# Mutating a nanobody against a FeoC domain protein

The target was a transcriptional regulator HTH-type FeoC domain-containing protein from Pseudomonadota, and the sequence used may represent one domain of it.

Target sequence: MIMSDLTSHLRSQGRAALRDLSYRFDTDPEALRGMLELLERKGRVRKLPGGTPCSGCSSCDPVAIELYEWVD

The binder was a nanobody (VHH) of 123 residues.

Starting sequence: EVQLVESGGGLVQPGGSLRLSCAASGFTLSTYYDSWVRQAPGKGLEWIGTIDDDGDTYYNPSLKSLVTISRDNSKNTLYLQMNSLRAEDTATYYCAAEQLAGSRSDGPNEVYWGQGTTVTVSS

Predicted complex (target, then binder):
Amino acid sequence: MIMSDLTSHLRSQGRAALRDLSYRFDTDPEALRGMLELLERKGRVRKLPGGTPCSGCSSCDPVAIELYEWVD
Amino acid sequence: EVQLVESGGGLVQPGGSLRLSCAASGFTLSTYYDSWVRQAPGKGLEWIGTIDDDGDTYYNPSLKSLVTISRDNSKNTLYLQMNSLRAEDTATYYCAAEQLAGSRSDGPNEVYWGQGTTVTVSS
């Protein structure tokens, strides 16, 4: 997958969890973080606050709670 | 006519180094997001890294210690330097130039692809 695939998806969905992106694109979360870093620095996405706890969740998967939101 | 042509692939011994080139014609690389990706036999595309229009570089963290991306705007050419190569780095390497939505137009993203250059790491 390439940057264009990621931006097209995020623009259409508005928001996505890193885990869901990893499954959708069959791509390691670490590689996706690298692409998302570029997009954040260009002002195209933002990482939502990841410190909000899951209500009733005691073992949240970090990649499931990393959320990115399309900007513009 | 838009064209991207990769070169510099070939056979290299484990532990070796190799520099790939991607020459562009018909458009200006420095106005695009220029990426290297690779595809190992029987596998999907793996993103290696991107150099943006400001010249900043972004890498797949699993490859960051092995690769360096650069661009020579006067030659309209993108480079991938690879070091400490291993058998698992055997793949076809592609360059791509991407114009992401909202950078030049409101239309869909534009992507130009090279045809690829094959790197084989074997003794």

Residues are numbered sequentially along each chain, without an antibody numbering scheme. The site on the target was largely helical and had two parts. One lay at the N-terminus, where hydrophobic Ile2 and Met3 led into polar Ser4, Thr7, Ser8 and Arg11. The other ran from Glu30 to Arg44 and placed Gly34, Met35, Leu38 and Leu39 beside the basic Arg41 and Lys42. The starting nanobody met the first part mainly with CDR3 and the second with CDR1, CDR2 and framework residues.

All structures and effects on binding described here were computed predictions, and none was measured. Each trial was built on, and compared with, the best design so far, called the working design.

Trial 1. With Asp54Glu in CDR2 and Arg104Asp in CDR3, the binder was expected to bind about as tightly as before. Glutamate kept the salt bridge that aspartate had made with target Lys42, so either length of acid could reach it. Position 104 had no lasting target contact with either charge. Neither mutation was kept.

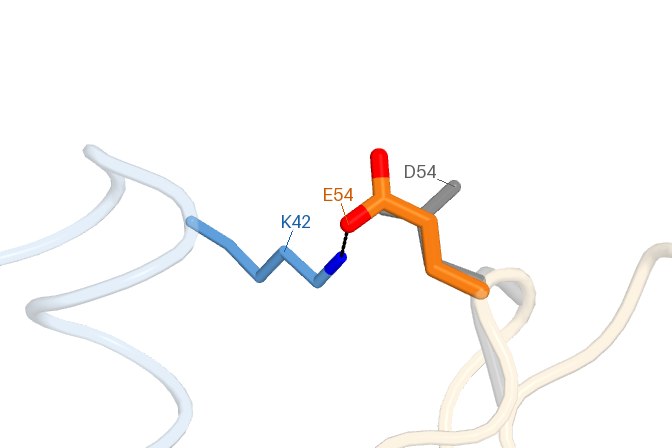
Asp54Glu is shown beside target Lys42, with the old side chain in gray, the new one in orange and the target residue in blue. These views use one predicted model apiece and draw its polar contacts as dashes; the text counts only contacts that most of the models share.

Trial 2. When Asp52Lys in CDR2 and Asn109Pro in CDR3 were tried, the prediction fell far behind the working design. Asp52 had formed a salt bridge with target Lys42, and Asn109 had hydrogen-bonded to target Ser4, Thr7 and Ser8. The variant could not be placed reliably on the target and was dropped. Repulsion between lysines or a loop constrained by proline could have been responsible.

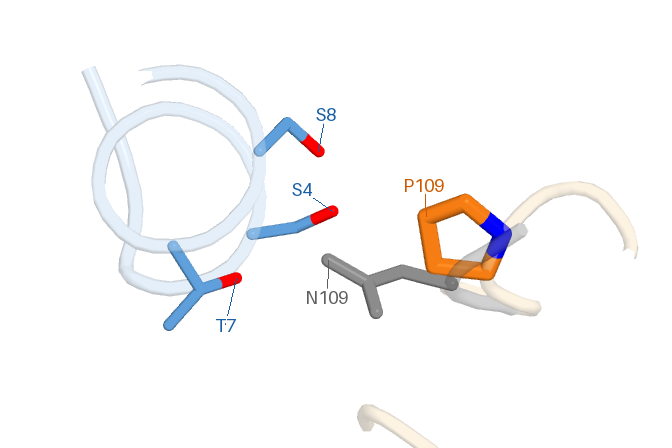
Asn109Pro is shown with target Ser4, Thr7 and Ser8, the variant overlaid on the earlier pose.

Trial 3. Once the binder acquired Asp53Glu in CDR2 and Leu100Phe and Val111Ile in CDR3, the modelled complex was about as stable as before. Position 53 lost its salt bridge to target Lys42. Phe100 still lay against target Met3 and Thr7 but exchanged Ser4 for Leu39, while Ile111 touched target Ser4 as well as Ile2. Binder Glu98 lost its hydrogen bond to the target Met3 backbone. Gains and losses may have cancelled, and the working design stood.

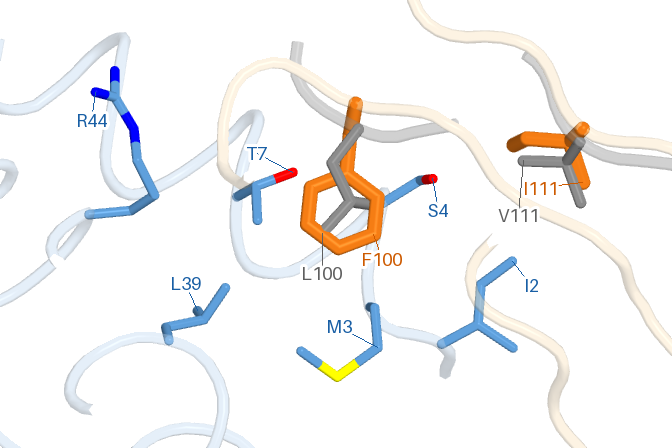
Leu100Phe and Val111Ile are shown among target Ile2, Met3, Ser4, Thr7, Leu39 and Arg44.

Trial 4. For Arg104Asp alone, predicted binding was steady. Neither side chain made a persistent contact with the target, which probably explains why a full reversal of charge mattered so little. The mutation was not retained.

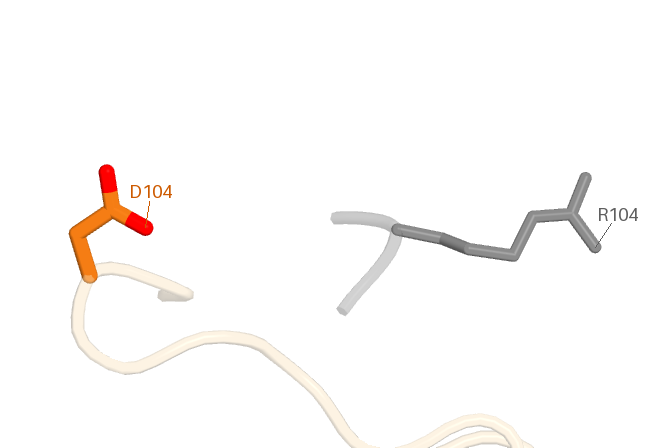
Arg104Asp is shown with the old binder overlaid on the new pose and no target residue near enough to draw.

Trial 5. The computed effect of Ala101Gly in CDR3 was neutral for binding. This position hydrogen-bonded to target Arg44 through its backbone, and the bond survived removal of the methyl group. Binder Gly102 gained a backbone bond to the same arginine, while binder Asn109 lost its bond to the target Ser4 backbone. Alanine stayed.

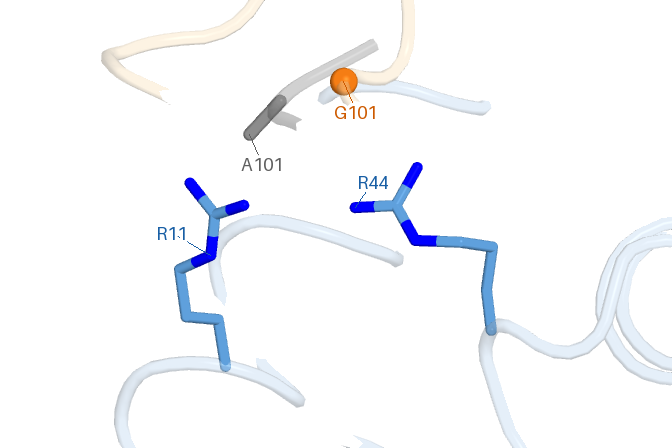
Ala101Gly is shown near target Arg11 and Arg44.

Trial 6. Tyr33Trp in CDR1 and Gly102Lys in CDR3 together gave a predicted gain in affinity. Tyrosine had rested against target Leu38 and Lys42, and the larger indole reached Leu39 as well. Framework Trp47 shifted its contact from target Ala31 to Met3. Position 102 only grazed target Arg44 before and after, so fuller coverage of the leucine patch was the likelier cause, although the mutations were not separated. Both entered the working design.

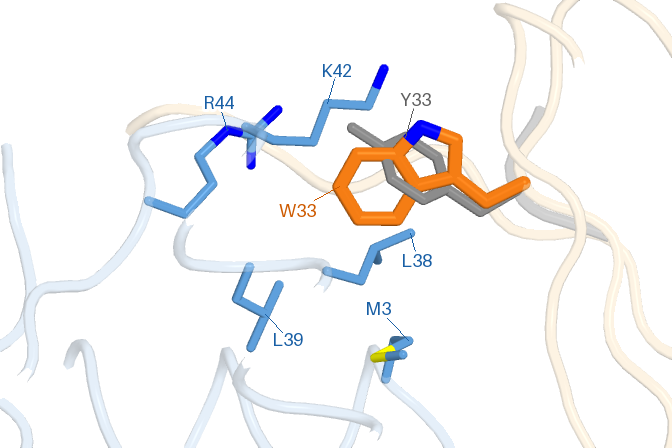
Tyr33Trp is shown with target Met3, Leu38, Leu39, Lys42 and Arg44.

Trial 7. With Tyr58Val in CDR2 and Val111Tyr, the binder was expected to bind less tightly. Tyr58 had lain across target Glu37, Leu38 and Arg41, whereas valine met Gly34 and Leu38. Tyr111 kept target Ile2 and added Ser4, but binder Asn109 lost a hydrogen bond to that serine, and binder Asp53 lost its bridge to target Lys42. The ring at 111 may have crowded its neighbours, though either mutation could have contributed. Both were discarded.

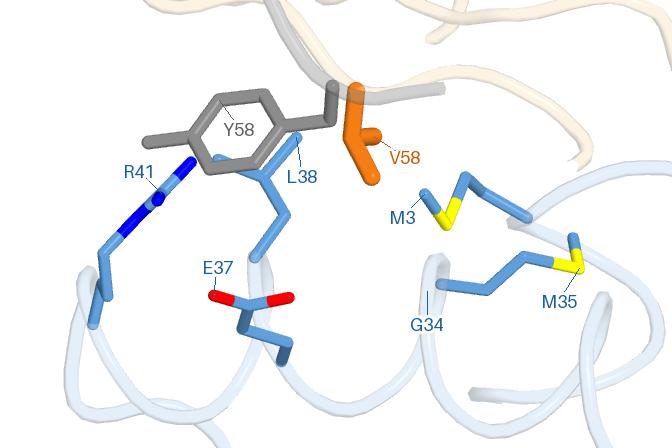
Tyr58Val is shown with target Gly34, Met35, Glu37, Leu38 and Arg41.

Trial 8. Thr50Arg in CDR2, tried with Arg104Glu, was predicted to come out far behind the working design. No dependable binding arrangement emerged. Thr50 had sat against target Leu38, where a long, charged side chain would probably be hard to bury. Arg104 had only brushed target Arg11, and its position had tolerated an acid in trial 4, so suspicion fell mainly on Arg50. The pair was set aside.

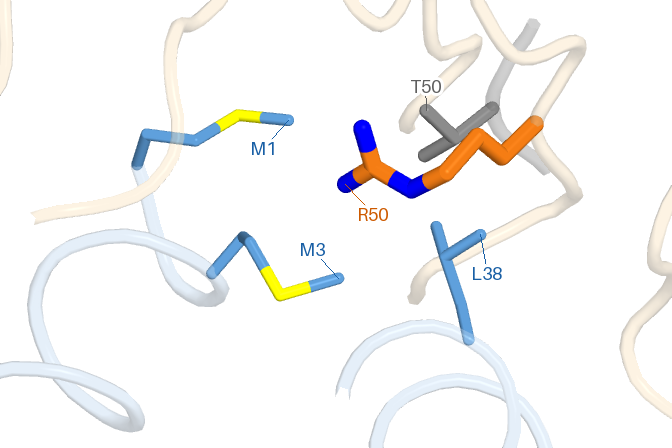
Thr50Arg is shown near target Met1, Met3 and Leu38.

Trial 9. With Tyr59Lys in CDR2 and Lys102Gly and Asn109Asp in CDR3, the complex was predicted to be about as stable as before. Positions 59 and 102 lost only marginal contacts. Asp109 gave up asparagine's hydrogen bonds to target Ser4, Thr7 and Ser8 but formed a salt bridge with Arg11, and binder Glu98 gained a bond to target Ser4. One polar arrangement apparently substituted for another. The working design was unchanged.

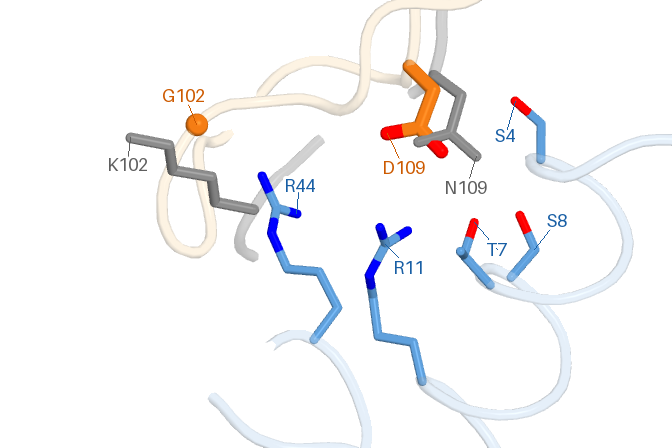
Asn109Asp and Lys102Gly are shown with target Ser4, Thr7, Ser8, Arg11 and Arg44.

Trial 10. For Asp54Tyr, Tyr58Asp and Leu100Ile, computed binding held roughly steady. Position 54 lost its salt bridge to target Lys42, but binder Asp58 and Asp52 both paired with target Arg41, perhaps in compensation. Ile100 preserved leucine's contacts with target Met3, Ser4 and Thr7, suggesting that this surface accepted several hydrophobic shapes. None was carried forward.

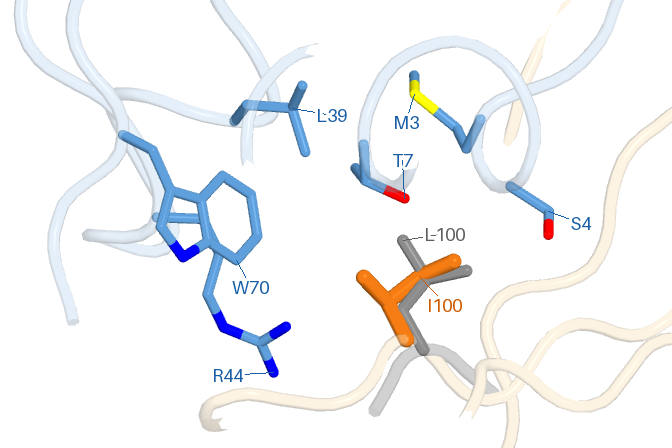
Leu100Ile is shown among target Met3, Ser4, Thr7, Leu39, Arg44 and Trp70.

Trial 11. The predicted effect of Tyr58Ser alone was favorable for binding. Serine gave up the ring's contacts with target Glu37 and Arg41, kept Leu38 and hydrogen-bonded to the backbone of Gly34. Glycine leaves the backbone of a helix accessible, which probably suited a short polar partner. Binder Trp33 and Thr50 took over from Trp47 against target Met3, and binder Asp56 replaced Asp53 as a partner of target Lys42. Ser58 joined the working design.

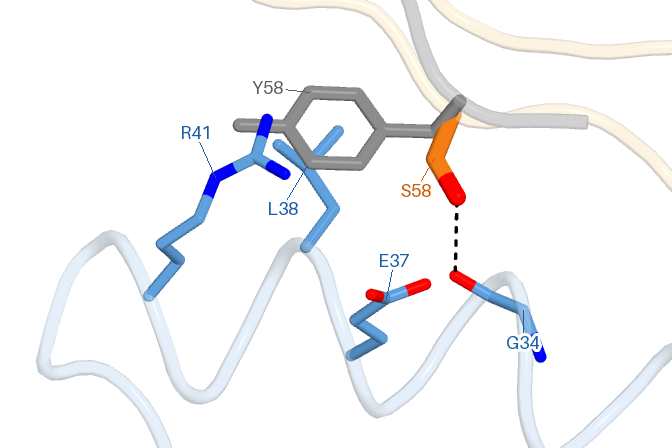
Tyr58Ser is shown with target Gly34, Glu37, Leu38 and Arg41.

Trial 12. Trp33Tyr, Asn109Asp and Val111Ser gave a predicted loss in affinity. Tryptophan had covered target Met3, Leu38, Leu39 and Lys42, of which tyrosine kept only Lys42. Asp109 lost asparagine's hydrogen bonds and this time found no salt bridge, while Ser111 gave up valine's contact with target Ile2. Both parts of the interface seemed to have thinned, so no single mutation could be blamed. All were rejected.

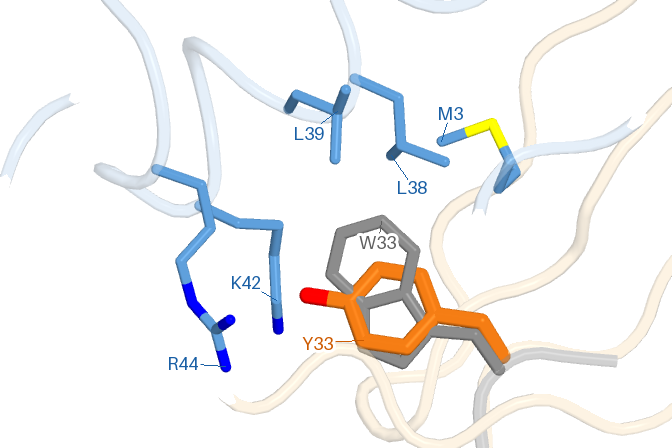
Trp33Tyr is shown with target Met3, Leu38, Leu39, Lys42 and Arg44.

Trial 13. With Thr50Asn, the binder was expected to bind much less tightly. Threonine had nestled against target Met3 and Leu38, which asparagine scarcely reached. The hydrogen bonds from binder Ser58 to target Gly34 and from the binder Thr57 backbone to target Arg41 also disappeared, although framework Leu45 gained a backbone bond to target Met1. A polar amide was probably a poor substitute for threonine's methyl-bearing branch between hydrophobic residues. Threonine was retained.

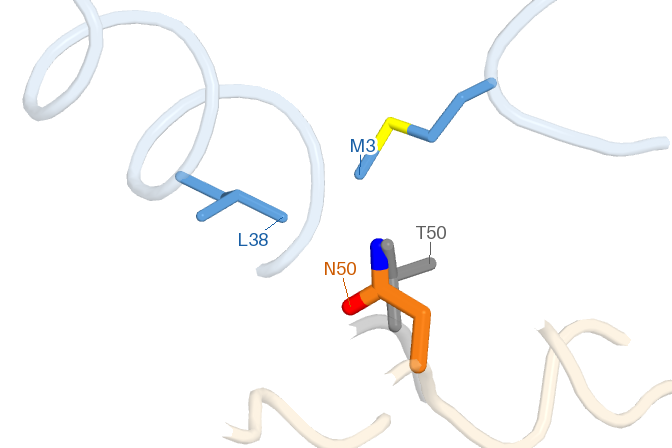
Thr50Asn is shown beside target Met3 and Leu38.

Trial 14. When Val111Leu was tried, the prediction came out behind the working design. Leucine touched target Ile2 as valine had, but binder Glu98 lost its hydrogen bond to the target Met3 backbone. The same bond had vanished in trial 3, which included Ile111, so extra bulk here may have disturbed the glutamate, although that earlier combination was neutral overall. Valine stayed.

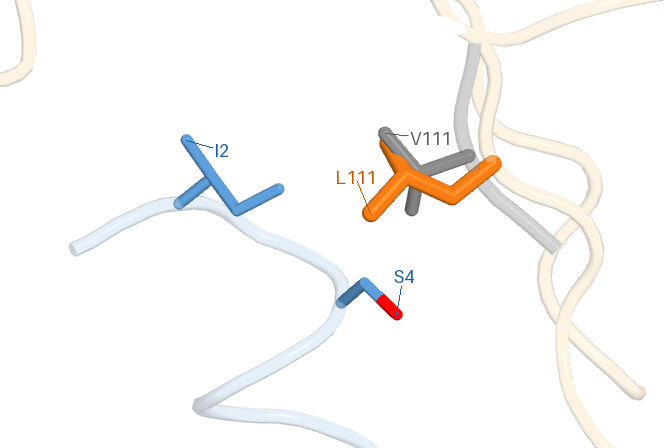
Val111Leu is shown beside target Ile2 and Ser4.

Trial 15. Once the binder acquired Trp33Tyr, Ser58Tyr and Val111Ile, the modelled complex was far less stable. Position 33 lost target Met3 and Leu39, and position 58 exchanged its bond to target Gly34 for contacts with Glu37 and Arg41, including a hydrogen bond to the latter. Ile111 added target Ser4, while binder Glu98 lost touch with target Ile2. Undoing two previously adopted mutations plausibly explained much of the decline. The variant was dropped.

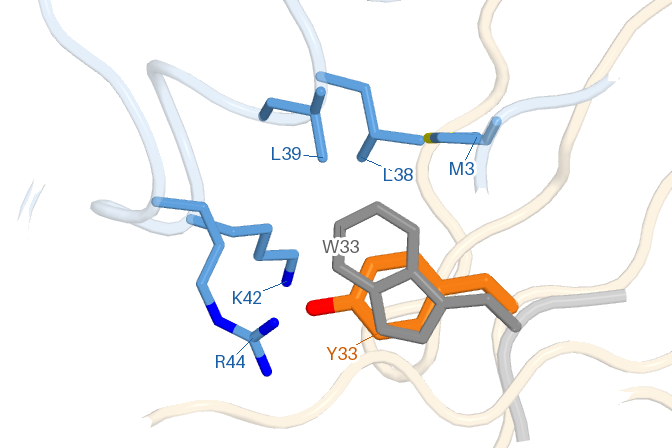
Trp33Tyr is shown among target Met3, Leu38, Leu39, Lys42 and Arg44.

Trial 16. For Asp53Gln and Asp54Glu in CDR2 with Gln99His in CDR3, predicted binding was higher. Positions 53 and 99 had no persistent target contact before or after, and Glu54 kept the bridge to target Lys42, as it had in the neutral first trial. The backbone of binder Ala101 gained a hydrogen bond to target Arg11, while binder Trp33 lost target Met3. These contacts did not clearly explain the gain. All three mutations entered the working design.

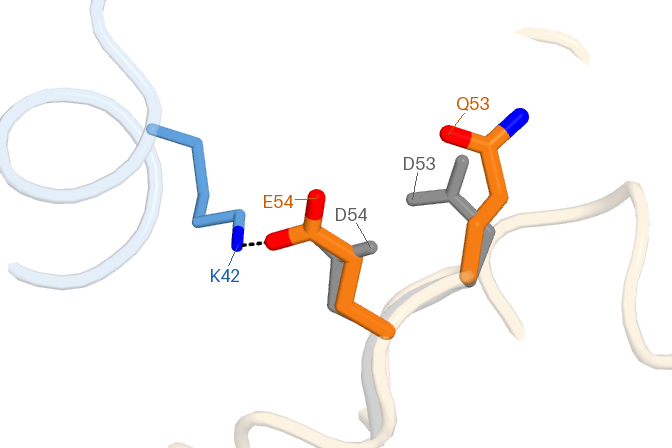
Asp54Glu and Asp53Gln are shown with target Lys42.

Trial 17. The computed effect of Glu98Asp in CDR3 was unfavorable for binding. Glutamate had lain against target Ile2 and Met3 and hydrogen-bonded to the backbone of Met3 and Ser4. Aspartate merely rested against that serine. Free backbone NH groups at the start of a helix suit a carboxylate, and the shorter acid apparently could not reach them. Glutamate was kept.

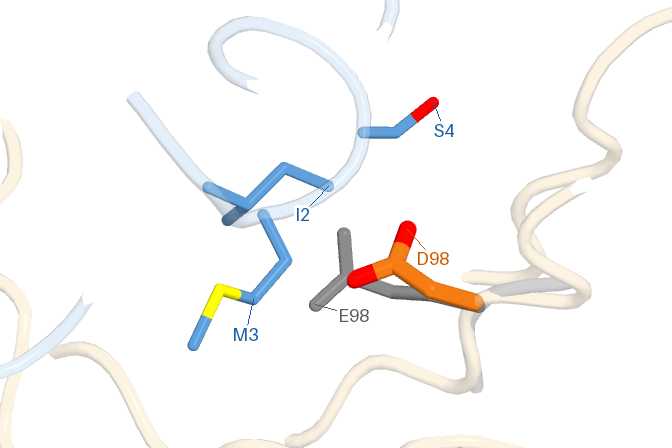
Glu98Asp is shown with target Ile2, Met3 and Ser4.

Trial 18. Thr50Lys, Glu98Met and the CDR3 mutation Ser103Asn gave a large predicted loss in affinity. The complex could not be modelled with confidence, so only the old contacts offered clues. Lysine would bring a charge against target Met3 and Leu38, and methionine lacked the carboxylate that had engaged the target backbone. Ser103 had only skimmed target Asp72 and seemed a less likely cause. None was adopted.

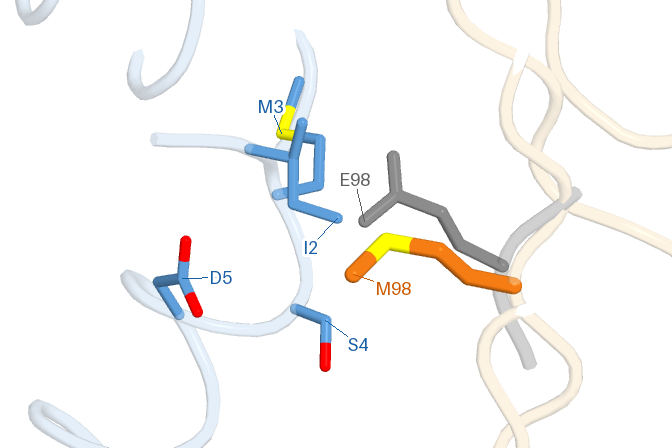
Glu98Met is shown with target Ile2, Met3, Ser4 and Asp5, the variant overlaid on the earlier pose.

Trial 19. With Ser58Asp and Glu98Arg, the binder was expected to bind far less tightly. Again no reliable placement was found. Arginine could not accept the target backbone's hydrogen bonds as glutamate had, and aspartate lacked the hydroxyl that had presumably bonded to target Gly34. Asp58 had been tolerated in a different setting in trial 10, making Arg98 the stronger suspect. The working design stood.

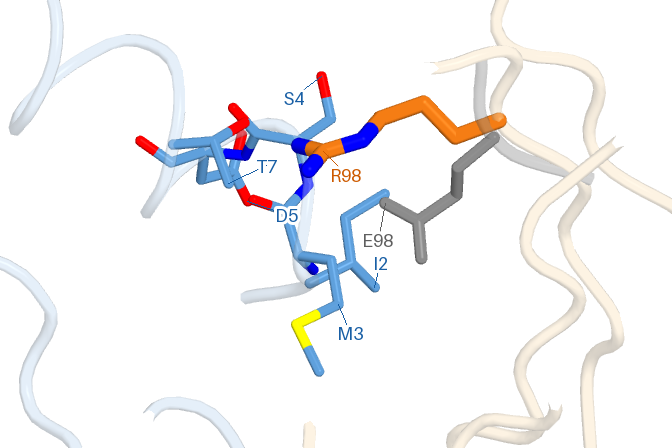
Glu98Arg is shown with target Ile2, Met3, Ser4, Asp5 and Thr7, the variant overlaid on the earlier pose.

The best design overall came from trial 16 and carried Tyr33Trp, Asp53Gln, Asp54Glu, Tyr58Ser, Gln99His and Gly102Lys. It was predicted to bind far better than the starting nanobody, and its interface was modelled with confidence.

Final sequence: EVQLVESGGGLVQPGGSLRLSCAASGFTLSTYWDSWVRQAPGKGLEWIGTIDQEGDTSYNPSLKSLVTISRDNSKNTLYLQMNSLRAEDTATYYCAAEHLAKSRSDGPNEVYWGQGTTVTVSS

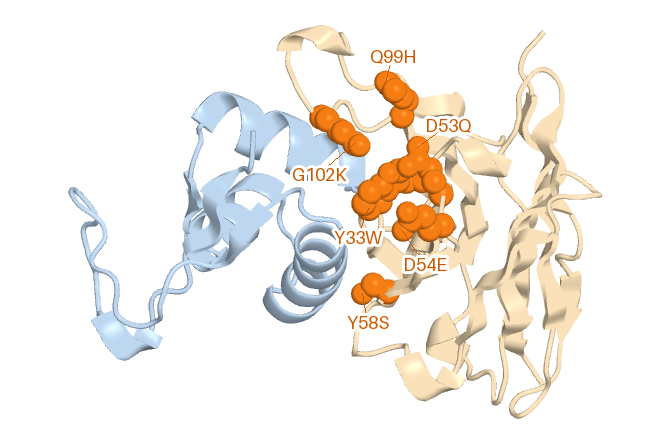
The whole final complex is shown with the target in pale blue, the binder in pale orange and side chains that differ from the start as orange spheres.

Against this target, the predictions favored a closely fitted core around its Met3, Leu38 and Leu39. On the binder, that meant a broad tryptophan at 33, a compact threonine at 50 and a small serine at 58 able to bond to the target Gly34 backbone. At the target's N-terminus they favored a glutamate at binder position 98, long enough to reach the backbone, with Val111 and framework Trp113 against target Ile2. Binder acids at 52, 54 and 56 complemented target Lys42, while a hydrophobic residue at 100 and the polar Asn109 met the target's first helix.

The predictions disfavored an amide at binder position 50, a shorter acid at 98 and leucine at 111, each tried alone. Combinations that placed a positive charge at 50, 52 or 98 all fared very poorly, whereas peripheral position 104 accepted either charge. Within the core, the preferred binder matched the target in side-chain length and shape as well as in chemistry.